User: The target is protein-Npi-phosphohistidine-sugar phosphotransferase from Bacillota.

Target sequence: MGQLVRTELMDLNLKATDRTSVIRELTQLLDKEGCLFSQDGFLQDVFKREETGNTAVGFGVAIPHGKSPAVKEAAVVFGRSEAGIDWEAFDGSPVHTVFLLAVPDQQASNEHLKILAMLSRALINEEFRQELSEAKTKAEILGILEKVTQ

Starting minibinder: SKEEKIEEIIEELEEKKDELVEKYNELREEGGDEEEEEEVFEEIEAYQIRIEFLKQQMKILMQ

Folding the sequences together gives this model.
């Protein structure tokens, strides 16, 4: 899991303002880093998963994800939007922080759930959220995320 | 009141989460449908976060 989070998989100034465009923007980082066999294949799987349940979870955070044969190696992509993203969140508020999870289809089925659970539990922690919101560099964010992903 | 509305939403979400937990336990005991098991687990996690968010809003309002 030491390679799960990387500064190359971070975008601290997301340009897109809607769910679909943000997921496309973040997926480009995965492709650049060689994490995908197919960008389009991964996108299809993420959008299919989003249709079964909205991944905006509260606190201004969304966790779109896909377990896909198009994924070469597991990765977490971090995105931040100062302006906010329309994710149709249950509380009506915009999303400012996005974690895009990419998981290979060949991994044990519970590995995807372990990553999701670790991230979800970290987000409930107010101190963790405050540290993330105050971080200004990719290196600072990496340090914060490595504490919860080990 | 705002507090009453938030409490009602929390109760509704907890009830839905409890139903999903029951379904998850049944799927685990039966085995054989990993895709459905994963979907239900993901929904449970989403409900837990949403409930915690609302509980934190309640703390603020109780001041």
């Amino acid at each position: 899991m030491g390679q799960l989070v990387r500064t190359e998989l971070m975008d601290l100034n997301l340009k897109a303002t809607d769910r679909t465009s943000v997921i496309r923007e973040l997926t480009q980082l995965l492709d650049k880093e060689g994490c995908l066999f197919s960008q389009d294949g991964f996108l299809q799987d993420v959008f299919k998963r989003e249709e079964t349940g909205n991944t905006a979870v509260g606190f201004g955070v969304a966790i779109p994800h896909g377990k896909s044969p198009a994924v070469k190696e597991a990765a977490v992509v971090f995105g931040r939007s100062e302006a906010g993203i329309d994710w149709e969140a249950f509380d009506g508020s915009p999303v400012h922080t996005v974690f895009l999870l990419a998981v290979p289809d060949q991994q044990a089925s519970n590995e995807h759930l372990k990553i999701l659970a670790m991230l979800s539990r970290a987000l409930i922690n107010e101190e963790f959220r405050q540290e993330l919101s105050e971080a200004k560099t990719k290196a600072e964010i990496l340090g914060i995320l490595e504490k919860v992903t080990q | 009141s705002k507090e009453e509305k938030i409490e009602e939403i929390i109760e509704e979400l907890e009830e839905k989460k409890d139903e999903l937990v029951e379904k998850y336990n049944e799927l685990r005991e039966e085995g054989g449908d990993e895709e459905e098991e994963e979907e239900v687990f993901e929904e449970i996690e989403a409900y837990q976060i949403r409930i915690e968010f609302l509980k934190q809003q309640m703390k603020i309002l109780m001041q």

All structures and outcomes here are computed predictions, not measurements. What does Glu42Ile + Glu52Asp + Phe53Ser do to the binder?

Advisor: This mutant is predicted to bind more weakly than the start, which remains the incumbent. Originally, binder Glu42 forms a salt bridge with target Arg49 and hydrogen bonds with His65 and His112, while binder Phe53 lies against target Phe59, Phe90 and Asp91. The mutant has no reliable pose, so blaming the lost carboxylate or ring is only an inference.

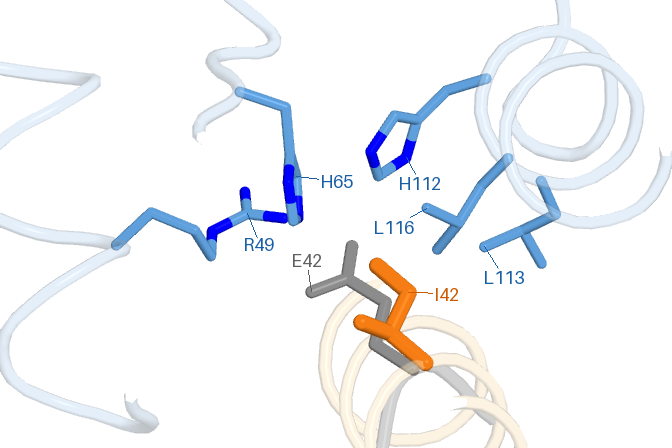
Glu42Ile overlaid on the incumbent's pose, with the old side chain gray, the new one orange, and target residues including Arg49, His65 and His112 blue. Here and below, any dashes link polar atoms that lie close in one sampled model; only those that persist from model to model count as bonds in the text.

User: How about Ile49Val + Glu52Arg?

Advisor: Weaker binding is predicted. Binder Ile49 sits among target Val57, Phe59, Ser120 and Ile124, and binder Glu52 also touches Ile124. Valine may underfill this largely hydrophobic patch, or arginine may suit its edge poorly, but the mutant's placement is too uncertain to tell.

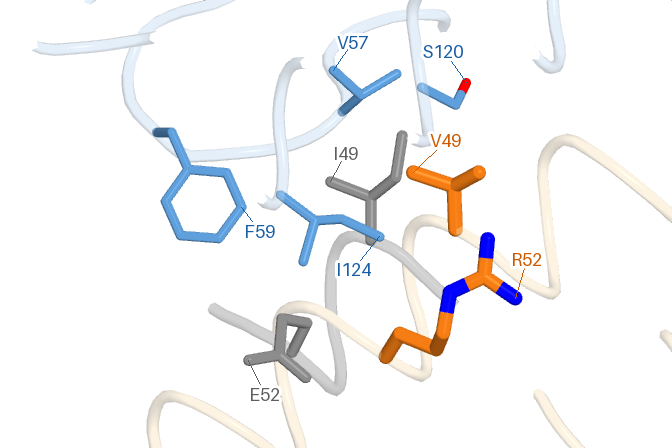
Ile49Val + Glu52Arg with target Val57, Phe59, Ser120 and Ile124.

User: And Glu42Ser + Ile49Leu?

Advisor: It is predicted to bind more weakly, with no dependable pose. Serine lacks the reach and charge that let binder Glu42 pair with target Arg49. Leucine keeps the size of binder Ile49 but branches differently, which could alter its fit against target Val57.

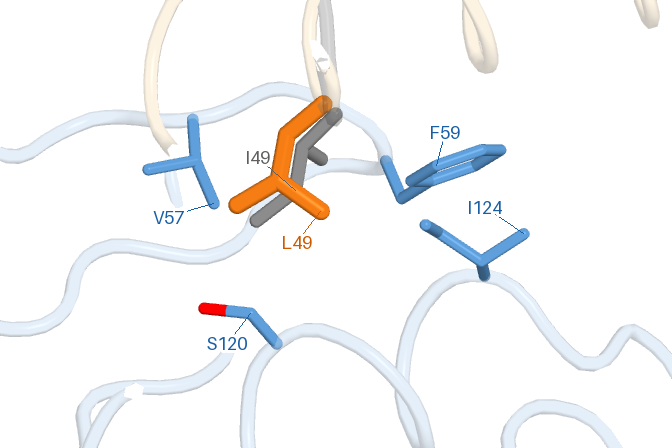
Ile49Leu on the incumbent's pose, beside target Val57, Phe59, Ser120 and Ile124.

User: What happens with Glu39Asn + Gln56Ile?

Advisor: Predicted binding weakens. Binder Glu39 has no lasting target contact, whereas binder Gln56 rests on target Phe59 and hydrogen bonds to Arg129 and the Ile124 backbone. An isoleucine side chain cannot make those bonds, though without a trustworthy pose the cause stays open.

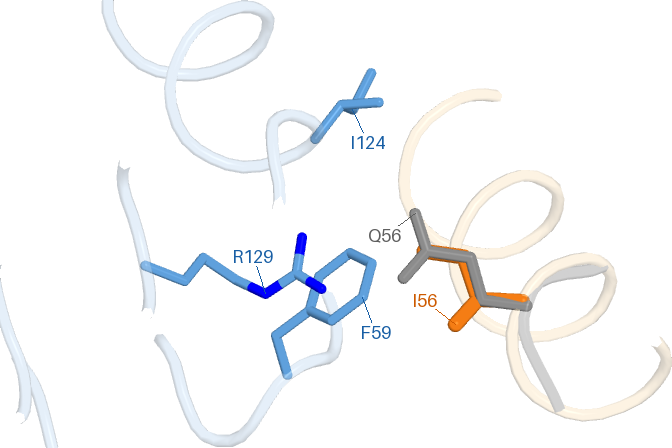
Gln56Ile superimposed on the incumbent, with target Phe59, Ile124 and Arg129.

User: What about Glu34Trp + Glu38Lys + Glu45Tyr + Arg50Lys?

Advisor: The mutant is expected to bind more weakly and cannot be placed reliably. Binder Glu38 forms a salt bridge with target Lys67, so reversing its charge could bring repulsion. Binder Arg50 hydrogen bonds to the target backbone at Asn54 and Ala56, while binder Glu34 and Glu45 only graze the surface. No single swap can be blamed.

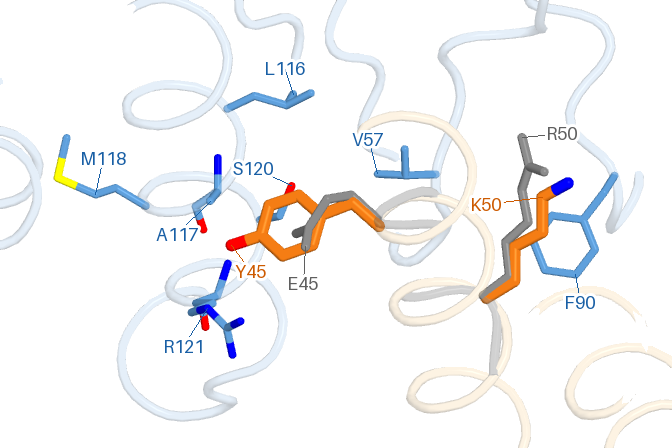
Glu45Tyr + Arg50Lys on the incumbent's pose, near target Val57, Phe90, Ser120 and Arg121.

User: How does Glu34Ile + Glu42Gln fare?

Advisor: It is predicted to bind more weakly. Glutamine preserves the shape of binder Glu42 and can still hydrogen bond, but offers target Arg49 no negative charge. That hints that charge matters here, although binder position 34 changes too and the new contacts are unresolved.

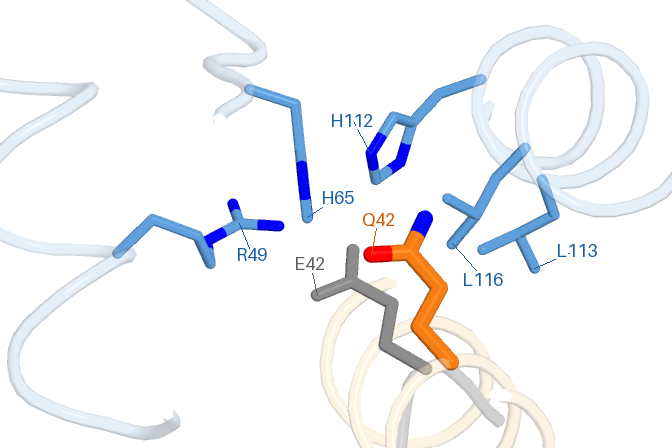
Glu42Gln overlaid on the incumbent, with target Arg49, His65 and His112.

User: And Glu38Asp + Glu42Asp + Arg50Lys + Gln56Glu?

Advisor: The prediction is weaker binding, with no settled pose. The binder's acids facing target Lys67 and Arg49 shorten, its Arg50 loses the guanidinium group suited to bonding with backbone, and its Gln56 becomes acidic. Each swap is chemically mild, and the contacts do not show why this incumbent tolerates the combination poorly.

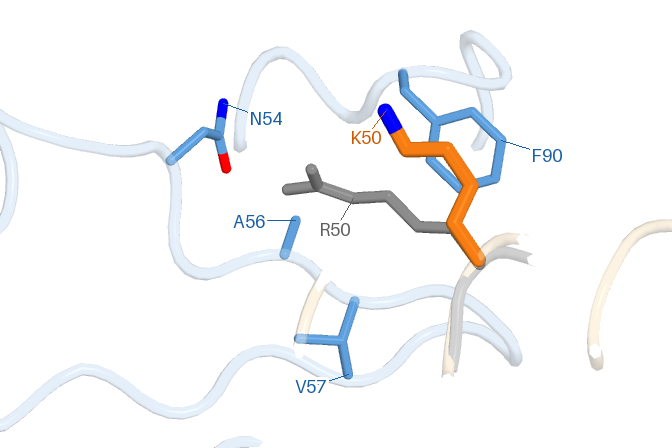
Arg50Lys on the incumbent's pose, with target Asn54, Ala56, Val57 and Phe90.

User: What does Glu34Asp + Phe41Ile do?

Advisor: This pair is predicted to bind more weakly. Binder Phe41 leans on target Leu113, while binder Glu34 merely brushes target Ser109. Isoleucine may cover the leucine less well than a broad ring does, but there is no credible pose to confirm that.

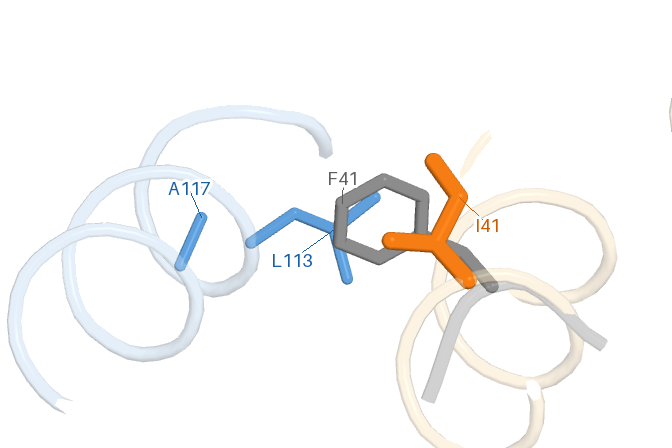
Phe41Ile superimposed on the incumbent, beside target Leu113 and Ala117.

User: How about Glu38Thr + Glu42Leu + Arg50Phe + Glu52Asp?

Advisor: Binding is computed to be weaker, and the pose is uncertain. The binder gives up the acids that pair with target Lys67 and Arg49, and its new Phe50 ring cannot replace arginine's hydrogen bonds to the target backbone. Losing so much polar complementarity is a plausible cause.

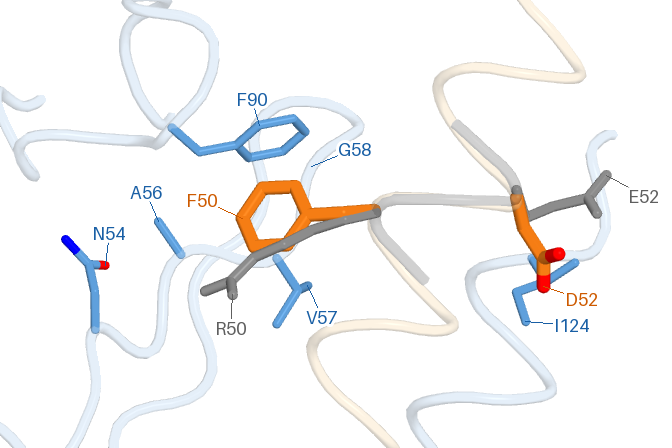
Arg50Phe + Glu52Asp on the incumbent's pose, with target Asn54, Ala56, Phe90 and Ile124.

User: And Glu42Asn + Glu52Asp?

Advisor: The mutant is predicted to bind more weakly, with no clear placement. Asparagine is shorter than binder Glu42 and cannot form its salt bridge with target Arg49. Aspartate at binder position 52 offers less hydrocarbon to target Ile124 while retaining a charge. Either could contribute.

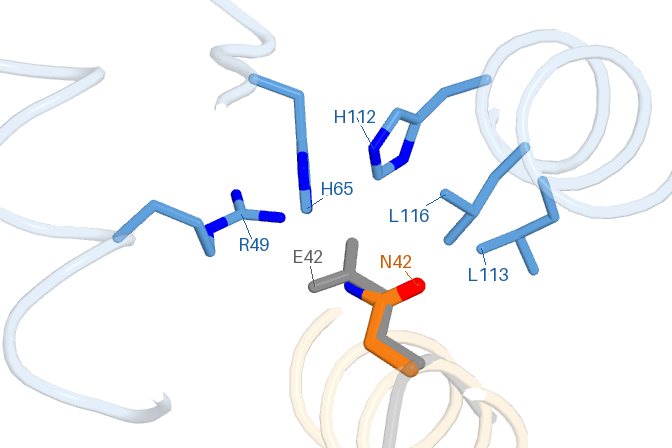
Glu42Asn overlaid on the incumbent, near target Arg49, His65 and His112.

User: What comes of Glu34Lys + Glu45Gly + Glu52Lys?

Advisor: Predicted binding is weaker, so the start is still the incumbent. Binder Glu45 skims target Ala117, Ser120 and Arg121, and glycine there could loosen the binder's second helix. The lysines also make the binder less negative opposite a site bearing several basic residues. With no reliable pose, both explanations are tentative.

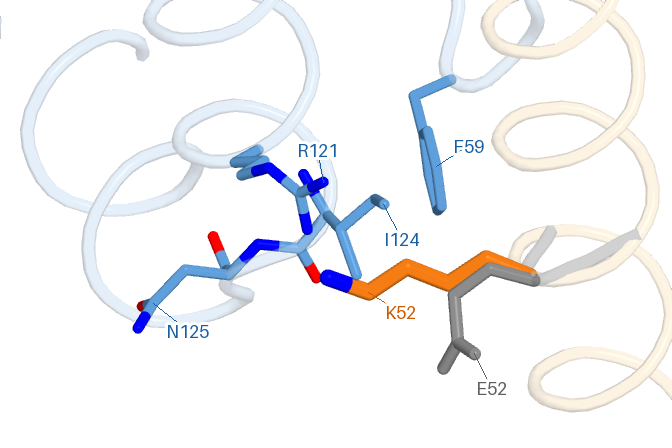
Glu52Lys on the incumbent's pose, with target Phe59, Arg121, Ile124 and Asn125.

User: What about Leu13Phe + Glu52Ala?

Advisor: This mutant is predicted to bind far more tightly and becomes the incumbent. On the binder's first helix, Leu13 has no persistent target contact, but Phe13 reaches target Phe90. Binder Ala52 keeps the contact with target Ile124, and a small, uncharged, helix-favoring residue may suit that nonpolar neighbor.

Elsewhere, binder Glu45 settles against target Ser120 and binder Ile49 reaches target Leu123, while binder Gln56 loses its bond to the target backbone. The two swaps' contributions cannot be separated.

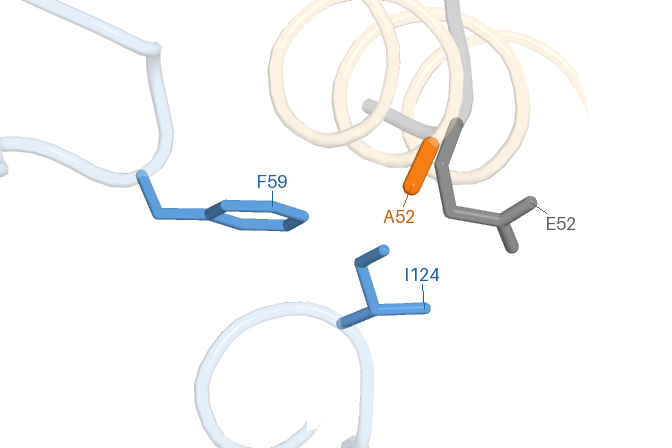
Glu52Ala with target Phe59 and Ile124.

User: How does Glu38Asp + Gln56Glu compare with that incumbent?

Advisor: It is predicted to bind about as tightly, and neither swap is kept. Binder Asp38 preserves the salt bridge with target Lys67 and the contact with Leu113. Binder Glu56 turns a hydrogen bond with target Arg129 into a salt bridge, but leaves target Phe59 and sits near the like charge of Glu126. These effects may cancel.

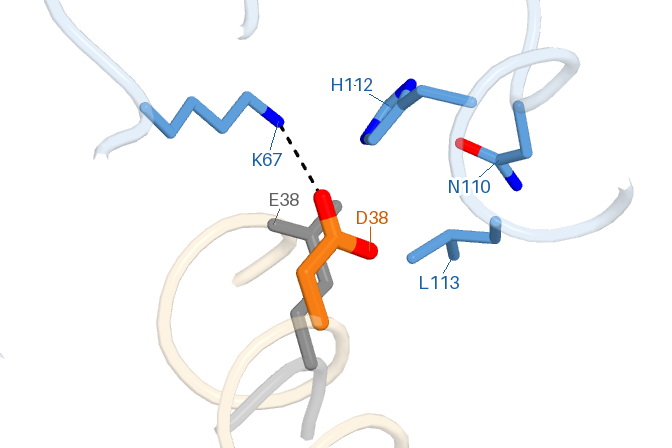
Glu38Asp with target Lys67, Asn110, His112 and Leu113.

User: And Glu26Arg + Glu43Gln + Ala46Met?

Advisor: Tighter binding is predicted, and all three swaps join the incumbent. Binder Ala46 hardly reaches target Val57, whereas Met46 nestles against target Thr55, Val57 and Ile63. Binder position 26 has no stable contact before or after, and position 43 loses a faint touch on target Thr52. Flexible methionine filling a mostly nonpolar space is the likeliest explanation, though no mutant isolates it.

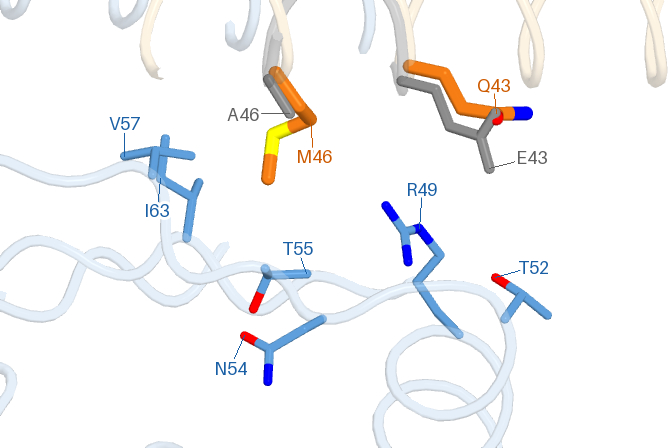
Ala46Met + Glu43Gln with target Thr52, Thr55, Val57 and Ile63.

User: What happens with Glu42Pro + Phe53Leu?

Advisor: It is predicted to bind far more weakly. Binder Pro42 touches target Leu116 but loses Arg49 and His65, and proline may distort the helix. Binder Phe53 spans target Gly58, Phe59, Phe90 and Asp91, of which leucine retains only Phe59. Binder Gln56 regains hydrogen bonds, apparently without making up the difference.

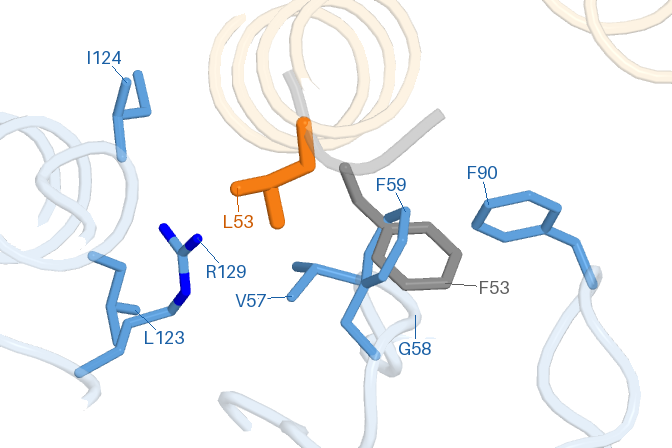
Phe53Leu with target Gly58, Phe59, Phe90 and Ile124.

User: How about Glu42Leu + Phe53Val?

Advisor: Modelled binding is much weaker. Binder Leu42 lies against target His65, Leu113 and Leu116, without glutamate's salt bridge or hydrogen bond. Binder Val53 keeps target Gly58, Phe59 and Phe90 but loses Asp91. Since binder Glu39 takes over the polar links to target Arg49 and His65, the contacts only partly explain so large a drop.

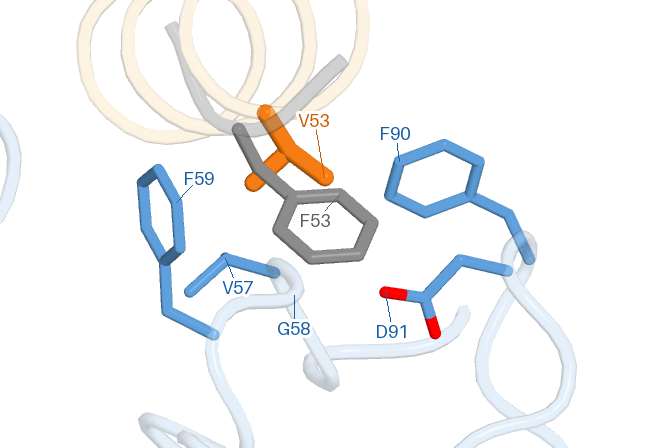
Phe53Val with target Gly58, Phe59, Phe90 and Asp91.

User: And Glu38Lys + Glu42Leu + Phe53Trp + Gln56Met?

Advisor: This combination is predicted to bind far more weakly, and no dependable pose emerges. It removes the binder acids paired with target Lys67 and Arg49, making one of them positive. Tryptophan may also be too bulky beside target Phe59, which binder Gln56 touches as well, but the individual effects are unknown.

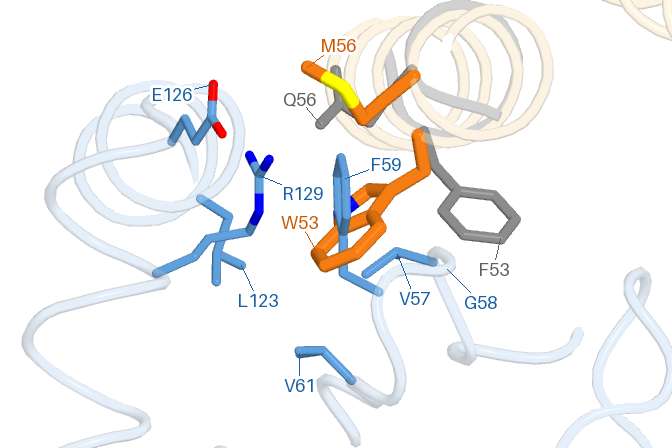
Phe53Trp + Gln56Met on the incumbent's pose, with target Gly58, Phe59, Leu123 and Arg129.

User: What does Phe41Trp + Glu42Phe + Phe53Ile + Gln56Glu do?

Advisor: The mutant is expected to bind more weakly. The pose moves, with binder Trp41 meeting target Lys114 instead of Leu113 and Ala117. Binder Ile53 trades target Phe90 and Asp91 for Val57 and Leu123, while binder Glu56 stays on target Phe59. Binder positions 38 and 42 lose their salt bridges, and new ones from binder Glu39 to target Arg49 and binder Glu45 to target Arg121 seem not to compensate.

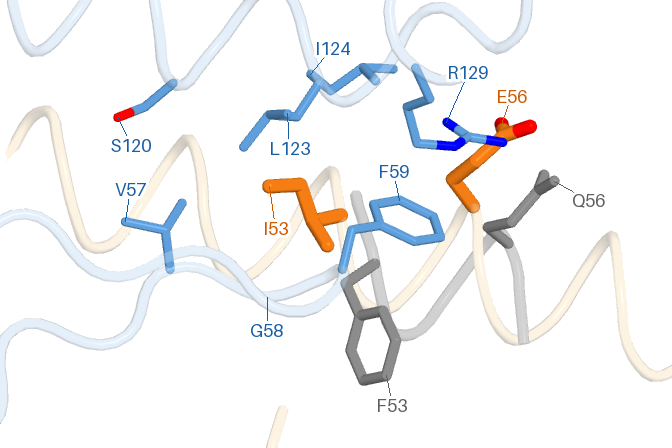
Phe53Ile + Gln56Glu with target Val57, Gly58, Phe59 and Leu123.

User: What about Glu42Asp + Arg50Lys + Leu54Ala + Gln56Glu?

Advisor: It is predicted to bind more tightly and becomes the incumbent. Binder Asp42 keeps the salt bridge to target Arg49 and the hydrogen bond to His65. Binder Lys50 holds target Val57 and the Asn54 backbone but releases Ala56 and Phe90. Binder Ala54 still touches target Phe90, and binder Glu56 meets target Ile124 as well as Phe59.

The binder also shifts, bringing its Ile9, Gln43 and Glu45 against target Phe90, Thr52 and Leu113, respectively, while contacts with target Ala117 disappear. Better overall seating may explain the gain. Three of these swaps also appear in an earlier losing mutant, so their effect probably depends on the surrounding sequence.

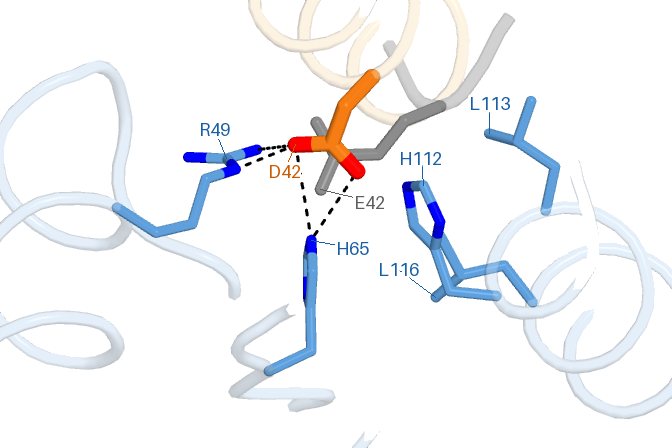
Glu42Asp with target Arg49, His65, His112 and Leu116.

User: Which design is best overall, and what does this target want?

Advisor: The best is this incumbent, predicted to bind far more tightly than the start. It carries Leu13Phe + Glu26Arg + Glu42Asp + Glu43Gln + Ala46Met + Arg50Lys + Glu52Ala + Leu54Ala + Gln56Glu.

Its sequence: SKEEKIEEIIEEFEEKKDELVEKYNRLREEGGDEEEEEEVFDQIEMYQIKIAFAKEQMKILMQ

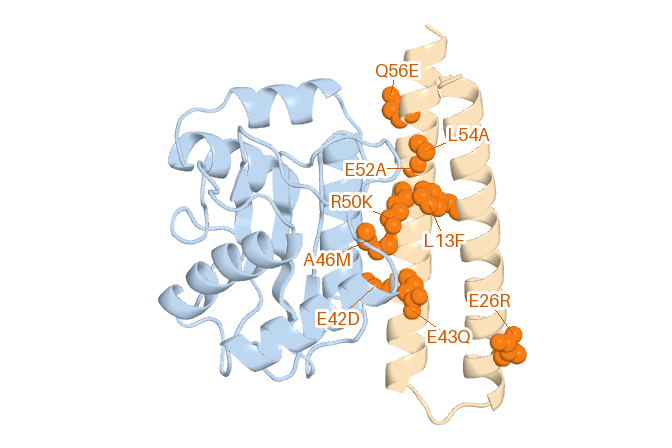
The whole final complex, with the target pale blue, the binder pale orange and side chains that differ from the start as orange spheres.

The predictions favor a binder whose second helix offers acids at one end of the site and hydrophobic side chains further along. Binder position 38 suits an acid facing target Lys67, and position 42 suits glutamate or aspartate facing target Arg49 and His65. Every mutant without an acid at 42 fares worse.

In the best design, the hydrophobic stretch places binder Phe41 on target Leu113, binder Met46 among target Thr55, His65 and Leu116, and binder Ile49 against target Val57 and Ser120. Binder Phe53 fits between the target's Val57 to Phe59 loop and the helix bearing Leu123 and Ile124. Around these, the predictions favor an aromatic at binder position 13 reaching target Phe90, a hydrogen bond donor at 50 for the target backbone, and alanine at 52, with alanine accepted at 54 and glutamine or glutamate at 56.

They disfavor removing or reversing the acids at binder positions 38 and 42, replacing its Phe41, Ile49 or Phe53, and putting proline or glycine in the contact helix. Because every mutant combines swaps, each of these single-position preferences remains an inference.